Mutating an antibody against uracil-DNA glycosylase

The starting design is an antibody Fv that rests loops from both its heavy chain (HC) and light chain (LC) on the target, uracil-DNA glycosylase. All structures and binding outcomes here come from computation, not measurement.

Target: MVCKWYELCPIKKFTDEGLLESRWVEEYCKKKDGYKRCERYRLEEKGVYHSDYMLPDGKIDENLKISAGRGI

Starting design: VH: EVQLVESGGGVVQPGRSLRLSCAASGFTFSKKYMHWVRQAPGKGPEWVAVIRDNPRFSHSADSVKGRFTISRDNSFNTLYLQMNSLGPEDTAVYYCARLGPITVGDTVYAGLDFWGQGTLVTVSS VL: QSVLTQPPSVSGAPGQRVTISCTGSSSIDDDDDDFHWYQQLPGRAPKLLIFDVNKRPSGVPDRFSGSKSGTSASLAITGLQTEDEAYYYCQSWDNSLSGQVFGGGTKVTVL

Predicted complex (target, then binder):
């Protein structure tokens, strides 16, 4: 099953924009039951704030934050 | 008290556009995911679109994708639906609804926990 | 949509128990507690009645209860009262549509 938050997820958006490698979507978001290993999914289901730049493994990608946040 | 008040509905000809608004009060609008849901006469509800608290992220039903755009202004506590290329199949009452992470302790609950009164859109020639 | 199928109507006398089925297709997400129920009184907006399969919001009487089996859900109303006459809609997530889906609704008639 694909993650139900996928279409709202920053990981999808940054991947579509070419700012993030596709392996995150492939391994977590679109792989059967991959979302169960995703820290973003775990926090989203609990309504706990998490950075839009946090990767599925729970680590914040500061280079992604700079690249995606330019012009703010 | 939580309130959601839709406006902007009316009678329009096929091919025309309308912009719906939803004024929110009584909760921290900027922290809630918001939805549009429509209900054609005599039918069940149909989900239309969702937007995150961060307005950069939104998702729409395939039936309206490319024609409808959900947006929000968190400084004015207002949700919007821009509806282009309207056809008779878009005739419905349009509701804005709040996705309820209802926090009880640290537990999050899902569901559309509050709905506005709706605004009627009629597409007729 | 036929993704969530509800009977068009059910009826019961005051004080009786009625149940409303919500039969989901194989595309309905069955891993999460993503079933919700809404009550819609005539001329009114839907109101959240049951969320996460079996939980009641504040103000909903305990005579309303929900359950789930696989991709299907059920709403039970015990001690049926005249004010329960309304339309009831189930809602869940559909993986193939990548979106929320509602059932077509069930009219509860109190005899």
């Amino acid at each position: 099953m694909v993650c139900k938050w996928y279409e709202l997820c920053p990981i999808k958006k940054f991947t579509d924009e070419g700012l993030l490698e596709s392996r995150w979507v492939e391994e977590y978001c679109k792989k059967k039951d991959g979302y169960k290993r995703c820290e973003r999914y775990r926090l989203e289901e609990k309504g706990v704030y998490h950075s839009d730049y946090m990767l599925p493994d729970g680590k914040i990608d500061e280079n992604l934050k700079i690249s995606a946040g330019r012009g703010i | 008290e939580v309130q959601l008040v839709e406006s902007g509905g009316g009678v329009v000809q096929p091919g025309r556009s309308l912009r719906l608004s939803c004024a929110a009060s009584g909760f921290t609008f900027s922290k809630k995911y918001m939805h549009w849901v429509r209900q054609a006469p005599g039918k069940g509800p149909e989900w239309v679109a969702v937007i995150r608290d961060n307005p950069r992220f939104s998702h729409s039903a395939d039936s309206v994708k490319g024609r409808f755009t959900i947006s929000r202004d968190n400084s004015f506590n207002t949700l919007y639906l821009q509806m282009n290329s309207l056809g008779p199949e878009d005739t419905a009452v349009y509701y804005c609804a709040r996705l309820g992470p209802i926090t009880v302790g640290d537990t999050v609950y899902a569901g559309l926990d509050f709905w506005g009164q709706g605004t009627l859109v009629t597409v007729s020639s | 949509q036929s993704v969530l199928t509800q009977p068009p109507s059910v009826s019961g006398a005051p004080g009786q128990r009625v149940t409303i089925s919500c039969t989901g297709s194989s595309s309905i997400d069955d891993d999460d507690d993503d079933f919700h129920w809404y009550q819609q009184l005539p001329g009114r907006a839907p109101k959240l009645l049951i969320f996460d399969v079996n939980k009641r919001p504040s103000g909903v009487p305990d005579r309303f209860s929900g359950s789930k089996s696989g991709t299907s859900a059920s709403l039970a109303i015990t001690g049926l009262q005249t004010e329960d006459e309304a339309y009831y809609y189930c809602q869940s997530w559909d993986n193939s549509l990548s979106g929320q889906v509602f059932g077509g609704g069930t009219k509860v008639t109190v005899l």

Numbering is sequential along each chain and follows no antibody scheme. The first two HC loops cover target W5, L8 and P10 and make polar contacts with target E44 and D52, while the third reaches target K46. The LC gathers around target M1, K4 and Y35. Each variant is built on and compared with the current lead, initially this design.

Variant 1. HC Y33 lies against target W5 and L8 and hydrogen-bonds to E44, HC V50 also meets L8, and HC D106 grazes target K46. How does HC Y33N/V50W/D106W fare?

Result: It is strongly disfavored by the calculation, and no reliable pose emerges. Losing the tyrosine ring or crowding target L8 could be responsible.

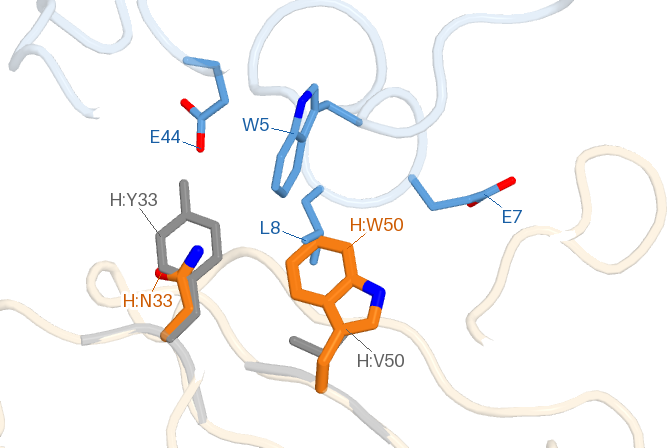
HC Y33N/V50W is overlaid on the earlier pose near target W5, L8 and E44, with old side chains gray, new ones orange and target residues blue. Throughout, dashed lines are the polar contacts of just the one model drawn; the discussion ignores those that don't recur across predictions.

Variant 2. HC F57 covers target L8, C9, P10 and K13, LC W93 leans on target K4, and LC D33 has no stable partner. What follows from HC F57Y with LC D33A/W93N?

Result: The calculation disfavors it and leaves the placement uncertain. Removing the tryptophan from the lysine's hydrocarbon stem is one possible cost.

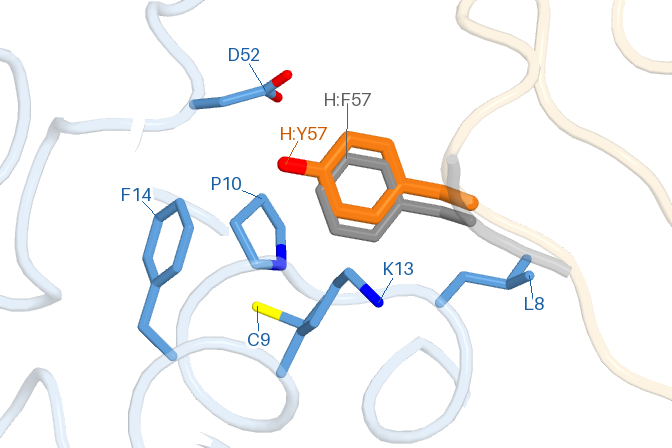
HC F57Y is overlaid on the earlier pose beside target L8, P10 and K13.

Variant 3. HC R52 touches target L8 and forms a salt bridge with D52, which also hydrogen-bonds to HC N54. HC R56 lies against target K13. What does HC R52M/N54K/R56Q do?

Result: This set is strongly disfavored, with no dependable pose. Replacing both partners of target D52 may remove a polar anchor.

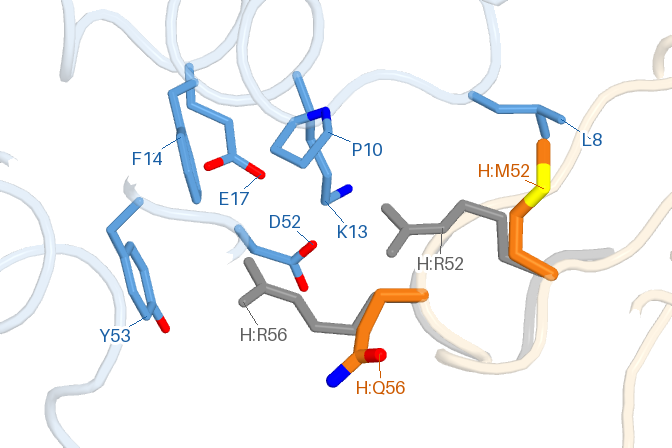
HC R52M/R56Q is superimposed on the earlier pose near target L8, K13 and D52.

Variant 4. HC Y33 spans target W5, L8 and E44, HC L112 makes no lasting contact, and LC N95 meets target M1. What about HC Y33V/L112M with LC N95D?

Result: The calculation strongly disfavors it and cannot place it confidently. Valine lacks tyrosine's reach and hydroxyl, which may contribute.

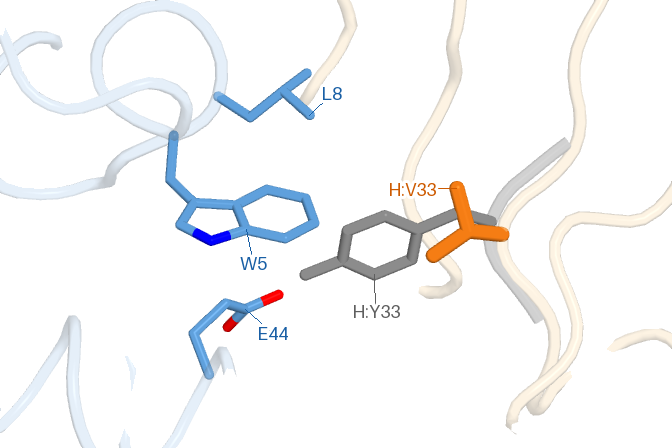
HC Y33V is overlaid on the earlier pose by target W5, L8 and E44.

Variant 5. Threonine offers a hydroxyl on a shorter side chain. How does HC Y33T alone do where tyrosine meets target W5, L8 and E44?

Result: It is strongly disfavored and has no trustworthy pose. In these surroundings, the tyrosine's packing or hydrogen bond appears important.

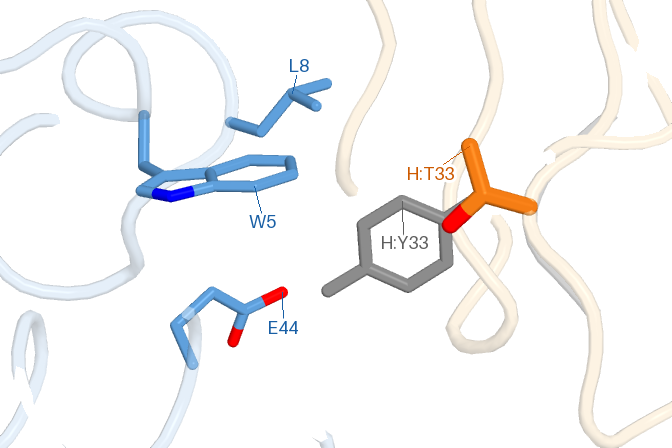
HC Y33T is set on the earlier pose beside target W5, L8 and E44.

Variant 6. HC R56, in the second HC loop, rests against target K13. What is the effect of HC R56E?

Result: The calculation favors it, making it the current lead. The glutamate only brushes target K13, so relief of repulsion between positive charges is likelier than a new salt bridge. Elsewhere, HC V108 loses contact with target G47.

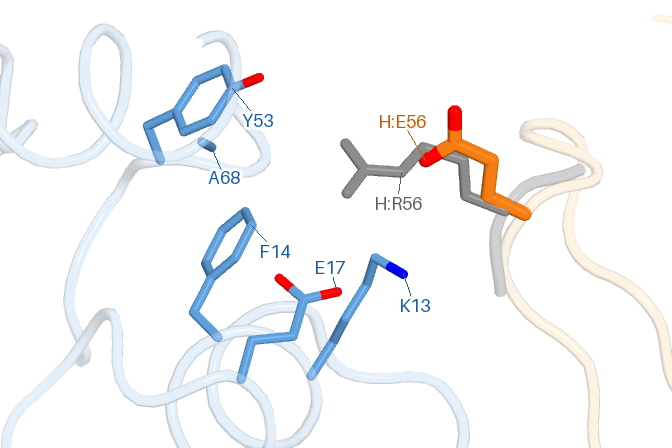
HC R56E is shown with target K13, F14 and E17.

Variant 7. HC R52 contacts target L8 and D52, while HC F57 covers the patch around target P10. How does HC R52M/F57E compare?

Result: The pair is strongly disfavored, and its pose is unresolved. Giving up a salt bridge while putting charge on a largely nonpolar patch is probably costly.

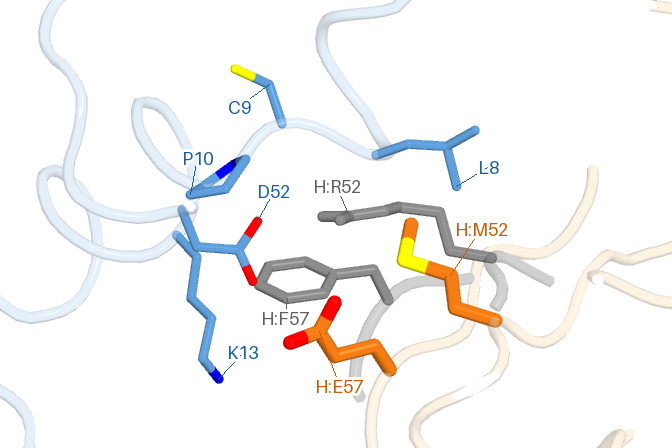
HC R52M/F57E is overlaid on the earlier pose near target L8, P10 and D52.

Variant 8. HC N54 hydrogen-bonds to target D52, and HC L99, in the third loop, grazes target W5. What happens with HC N54S/L99D?

Result: The calculation strongly disfavors it. HC S54 scarcely reaches target D52, and HC D99 has no steady contact. HC R52 gains a bond to the target L8 backbone, but HC E56 approaches the like-charged target D52. An acid near the nonpolar target W5 may be hard to accommodate.

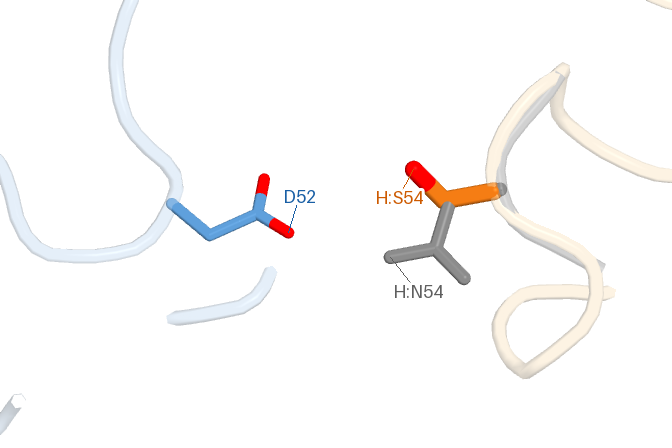
HC N54S appears beside target D52.

Variant 9. HC Y33 contacts target W5, L8 and E44, and LC W93 lies along target K4. What comes of HC Y33P with LC W93P?

Result: This is strongly disfavored, and the antibody sits differently, with HC P33 on target N63, I66 and S67 and LC P93 on target G69 and R70. The prolines remove two aromatic surfaces and may distort the loops.

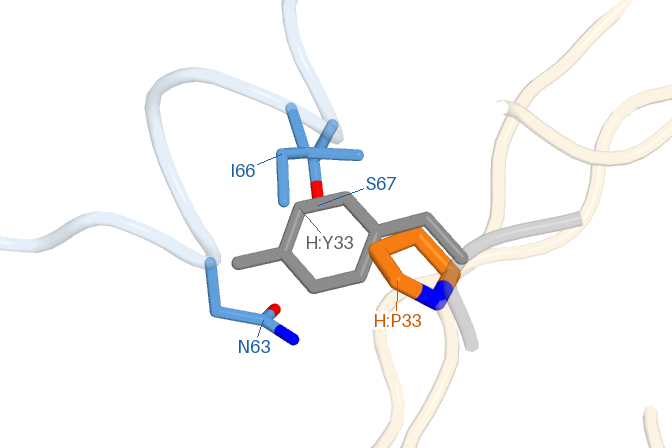
HC Y33P is shown near target N63, I66 and S67, with the old binder overlaid on the new pose.

Variant 10. HC L99 skims target W5. LC D32 and D34 form salt bridges with target K4, and LC D32 also bonds to target Y41 near E45. How does HC L99M with LC D32L/D34E fare?

Result: The calculation is essentially indifferent, so the current lead stays. HC M99 settles against target W5 and LC E34 keeps its salt bridge, while LC L32 makes only glancing contacts. Better packing may offset the lost polar interactions.

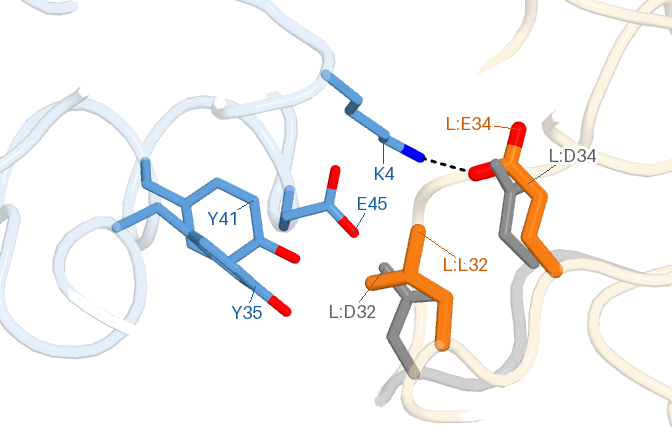
LC D32L/D34E is shown among target K4, Y35, Y41 and E45.

Variant 11. The amide of HC N54 bonds to target D52. What does HC N54S do alone?

Result: It is disfavored. The shorter serine seems unable to hold target D52 in this pose. HC R52 gains a bond to the target L8 backbone, while LC D32 loses its salt bridge to target K4.

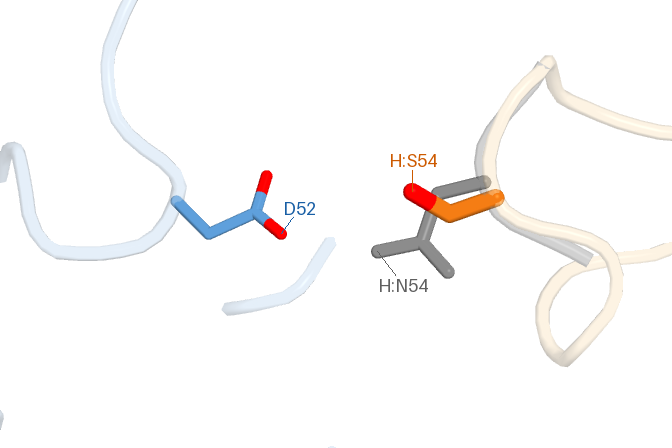
HC N54S is drawn with target D52.

Variant 12. HC V108, in the third loop, rests on target K46. How does HC V108K compare?

Result: It comes out about level and is not kept. The lysine lies against target E45 without forming a salt bridge, apparently trading one modest contact for another.

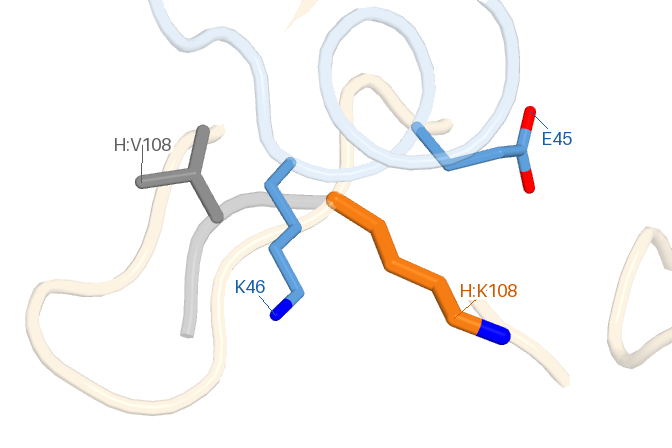
HC V108K appears with target E45 and K46.

Variant 13. HC Y33 and R52 both touch target L8 and bond to target E44 and D52 respectively, while HC E56 brushes target K13. What about HC Y33R/R52S/E56L?

Result: The calculation strongly disfavors it and finds no convincing pose. An arginine at HC 33 apparently cannot make up for the side chains removed.

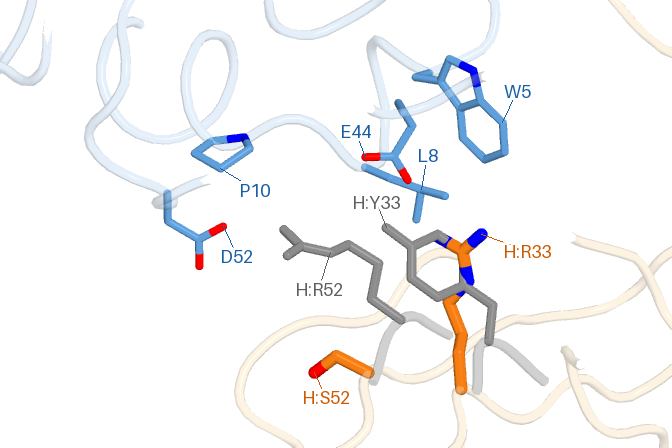
HC Y33R/R52S is overlaid on the earlier pose near target W5, L8, E44 and D52.

Variant 14. HC Y33 covers target W5, L8 and E44, HC N54 bonds to target D52, and HC L99 lightly touches target W5. What follows from HC Y33T/N54S/L99F?

Result: The combination is favored and becomes the current lead. The pose shifts: HC F99 presses on target W5 and G47, HC T33 grazes target L8 and E44, and HC S54 bonds to target D52. HC R52 adds contact with target P10 and a salt bridge to E44, and HC D53 meets target Y49, while HC F57 and H59 leave target L8.

HC Y33T and N54S are each disfavored alone, so context matters. Plausibly phenylalanine takes over aromatic packing on target W5 while threonine makes room, although no variant isolates HC L99F.

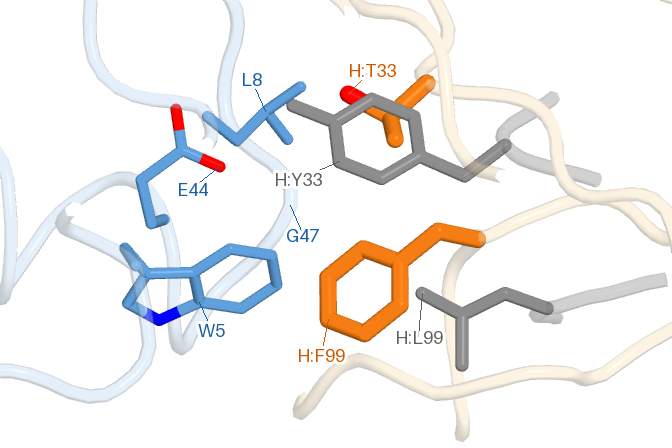
HC Y33T/L99F is shown with target W5, L8, E44 and G47.

Variant 15. HC D53 touches target Y49 and lies near target D52, while LC D32 now hydrogen-bonds to target Y35. How does HC D53G with LC D32N do?

Result: Favored by the calculation, both mutations are carried forward. HC G53 makes no steady contact, LC N32 keeps the bond to target Y35, and HC R52 gains one to the target H50 backbone. Less repulsion between acids may help, but the two effects cannot be separated.

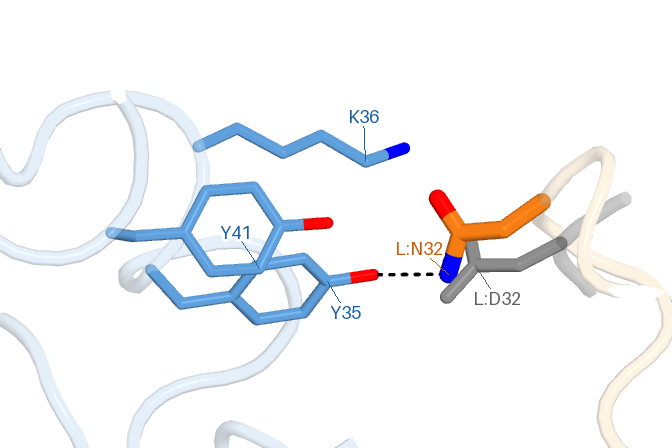
LC D32N appears beside target Y35, K36 and Y41.

Variant 16. HC F57 sits against target P10, K13, F14 and D52, and HC Y109 skims target K46. What does HC F57Y/Y109S do?

Result: It is strongly disfavored. HC Y57 lacks the contact with target F14, and HC S109 only brushes target E45 and K46. HC R52 loses its bond to target H50, though LC D31 gains one to target Y35. The added hydroxyl may suit the nonpolar patch poorly, or HC Y109 may support its own loop.

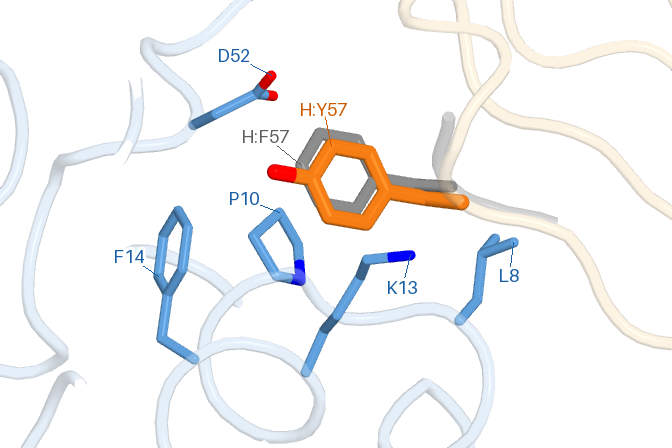
HC F57Y is shown among target P10, K13, F14 and D52.

Variant 17. HC G111, in the third loop, has no lasting target contact. What is the effect of HC G111A?

Result: The calculation favors it, and it becomes the current lead. Alanine makes no steady contact either, although LC D29 gains packing against target M1. The contacts offer no clear explanation; a stiffer loop is one possibility.

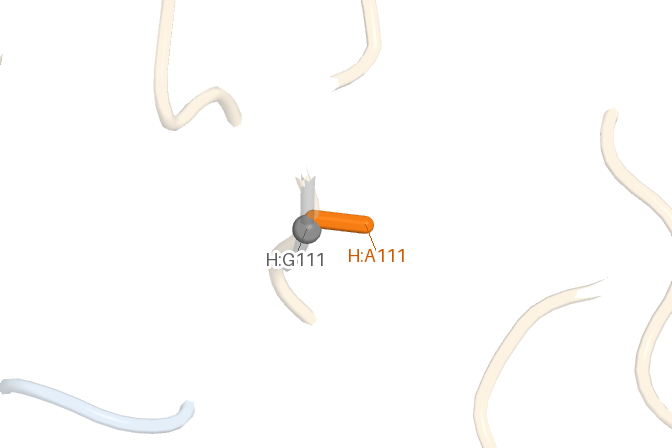
HC G111A is shown with no target residue near enough to draw.

The best design overall carries HC Y33T/D53G/N54S/R56E/L99F/G111A and LC D32N. It is strongly favored over the start, with a confidently predicted interface.

Final design: VH: EVQLVESGGGVVQPGRSLRLSCAASGFTFSKKTMHWVRQAPGKGPEWVAVIRGSPEFSHSADSVKGRFTISRDNSFNTLYLQMNSLGPEDTAVYYCARFGPITVGDTVYAALDFWGQGTLVTVSS VL: QSVLTQPPSVSGAPGQRVTISCTGSSSIDDDNDDFHWYQQLPGRAPKLLIFDVNKRPSGVPDRFSGSKSGTSASLAITGLQTEDEAYYYCQSWDNSLSGQVFGGGTKVTVL

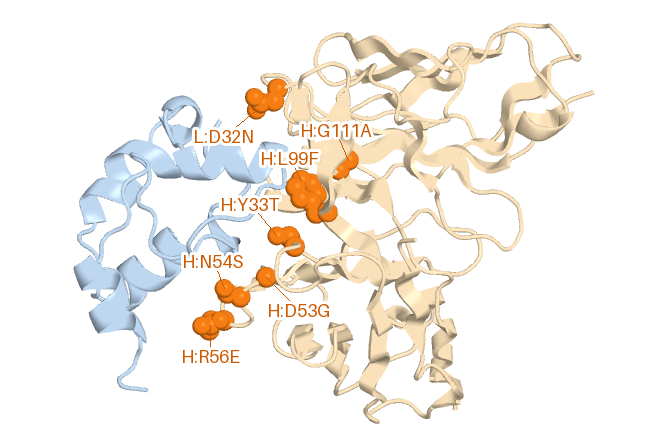
The whole final complex shows the target in pale blue and the binder in pale orange, with side chains changed from the start as orange spheres.

The predictions favor an aromatic ring against target W5, supplied by HC Y33 or, in the shifted pose, HC F99, and another from HC F57 over target P10 and F14. Arginine at HC 52 appears central, packing against target L8 and P10 and forming salt bridges with E44 and D52, supported by a hydrogen-bond donor at HC 54. Every lead also meets target K4 with an acid at LC 34 and tryptophan at LC 93. The case for HC R52, HC F57 and these LC positions rests on contacts and combined mutations, whereas single mutations support glutamate over arginine at HC 56 and alanine over glycine at HC 111.

For predicted binding, avoid positive charge beside target K13, acids on the nonpolar patches around target W5 and P10, and stripping target D52 of its partners. Shrinking HC Y33 is favored only in a combination that puts another ring on target W5.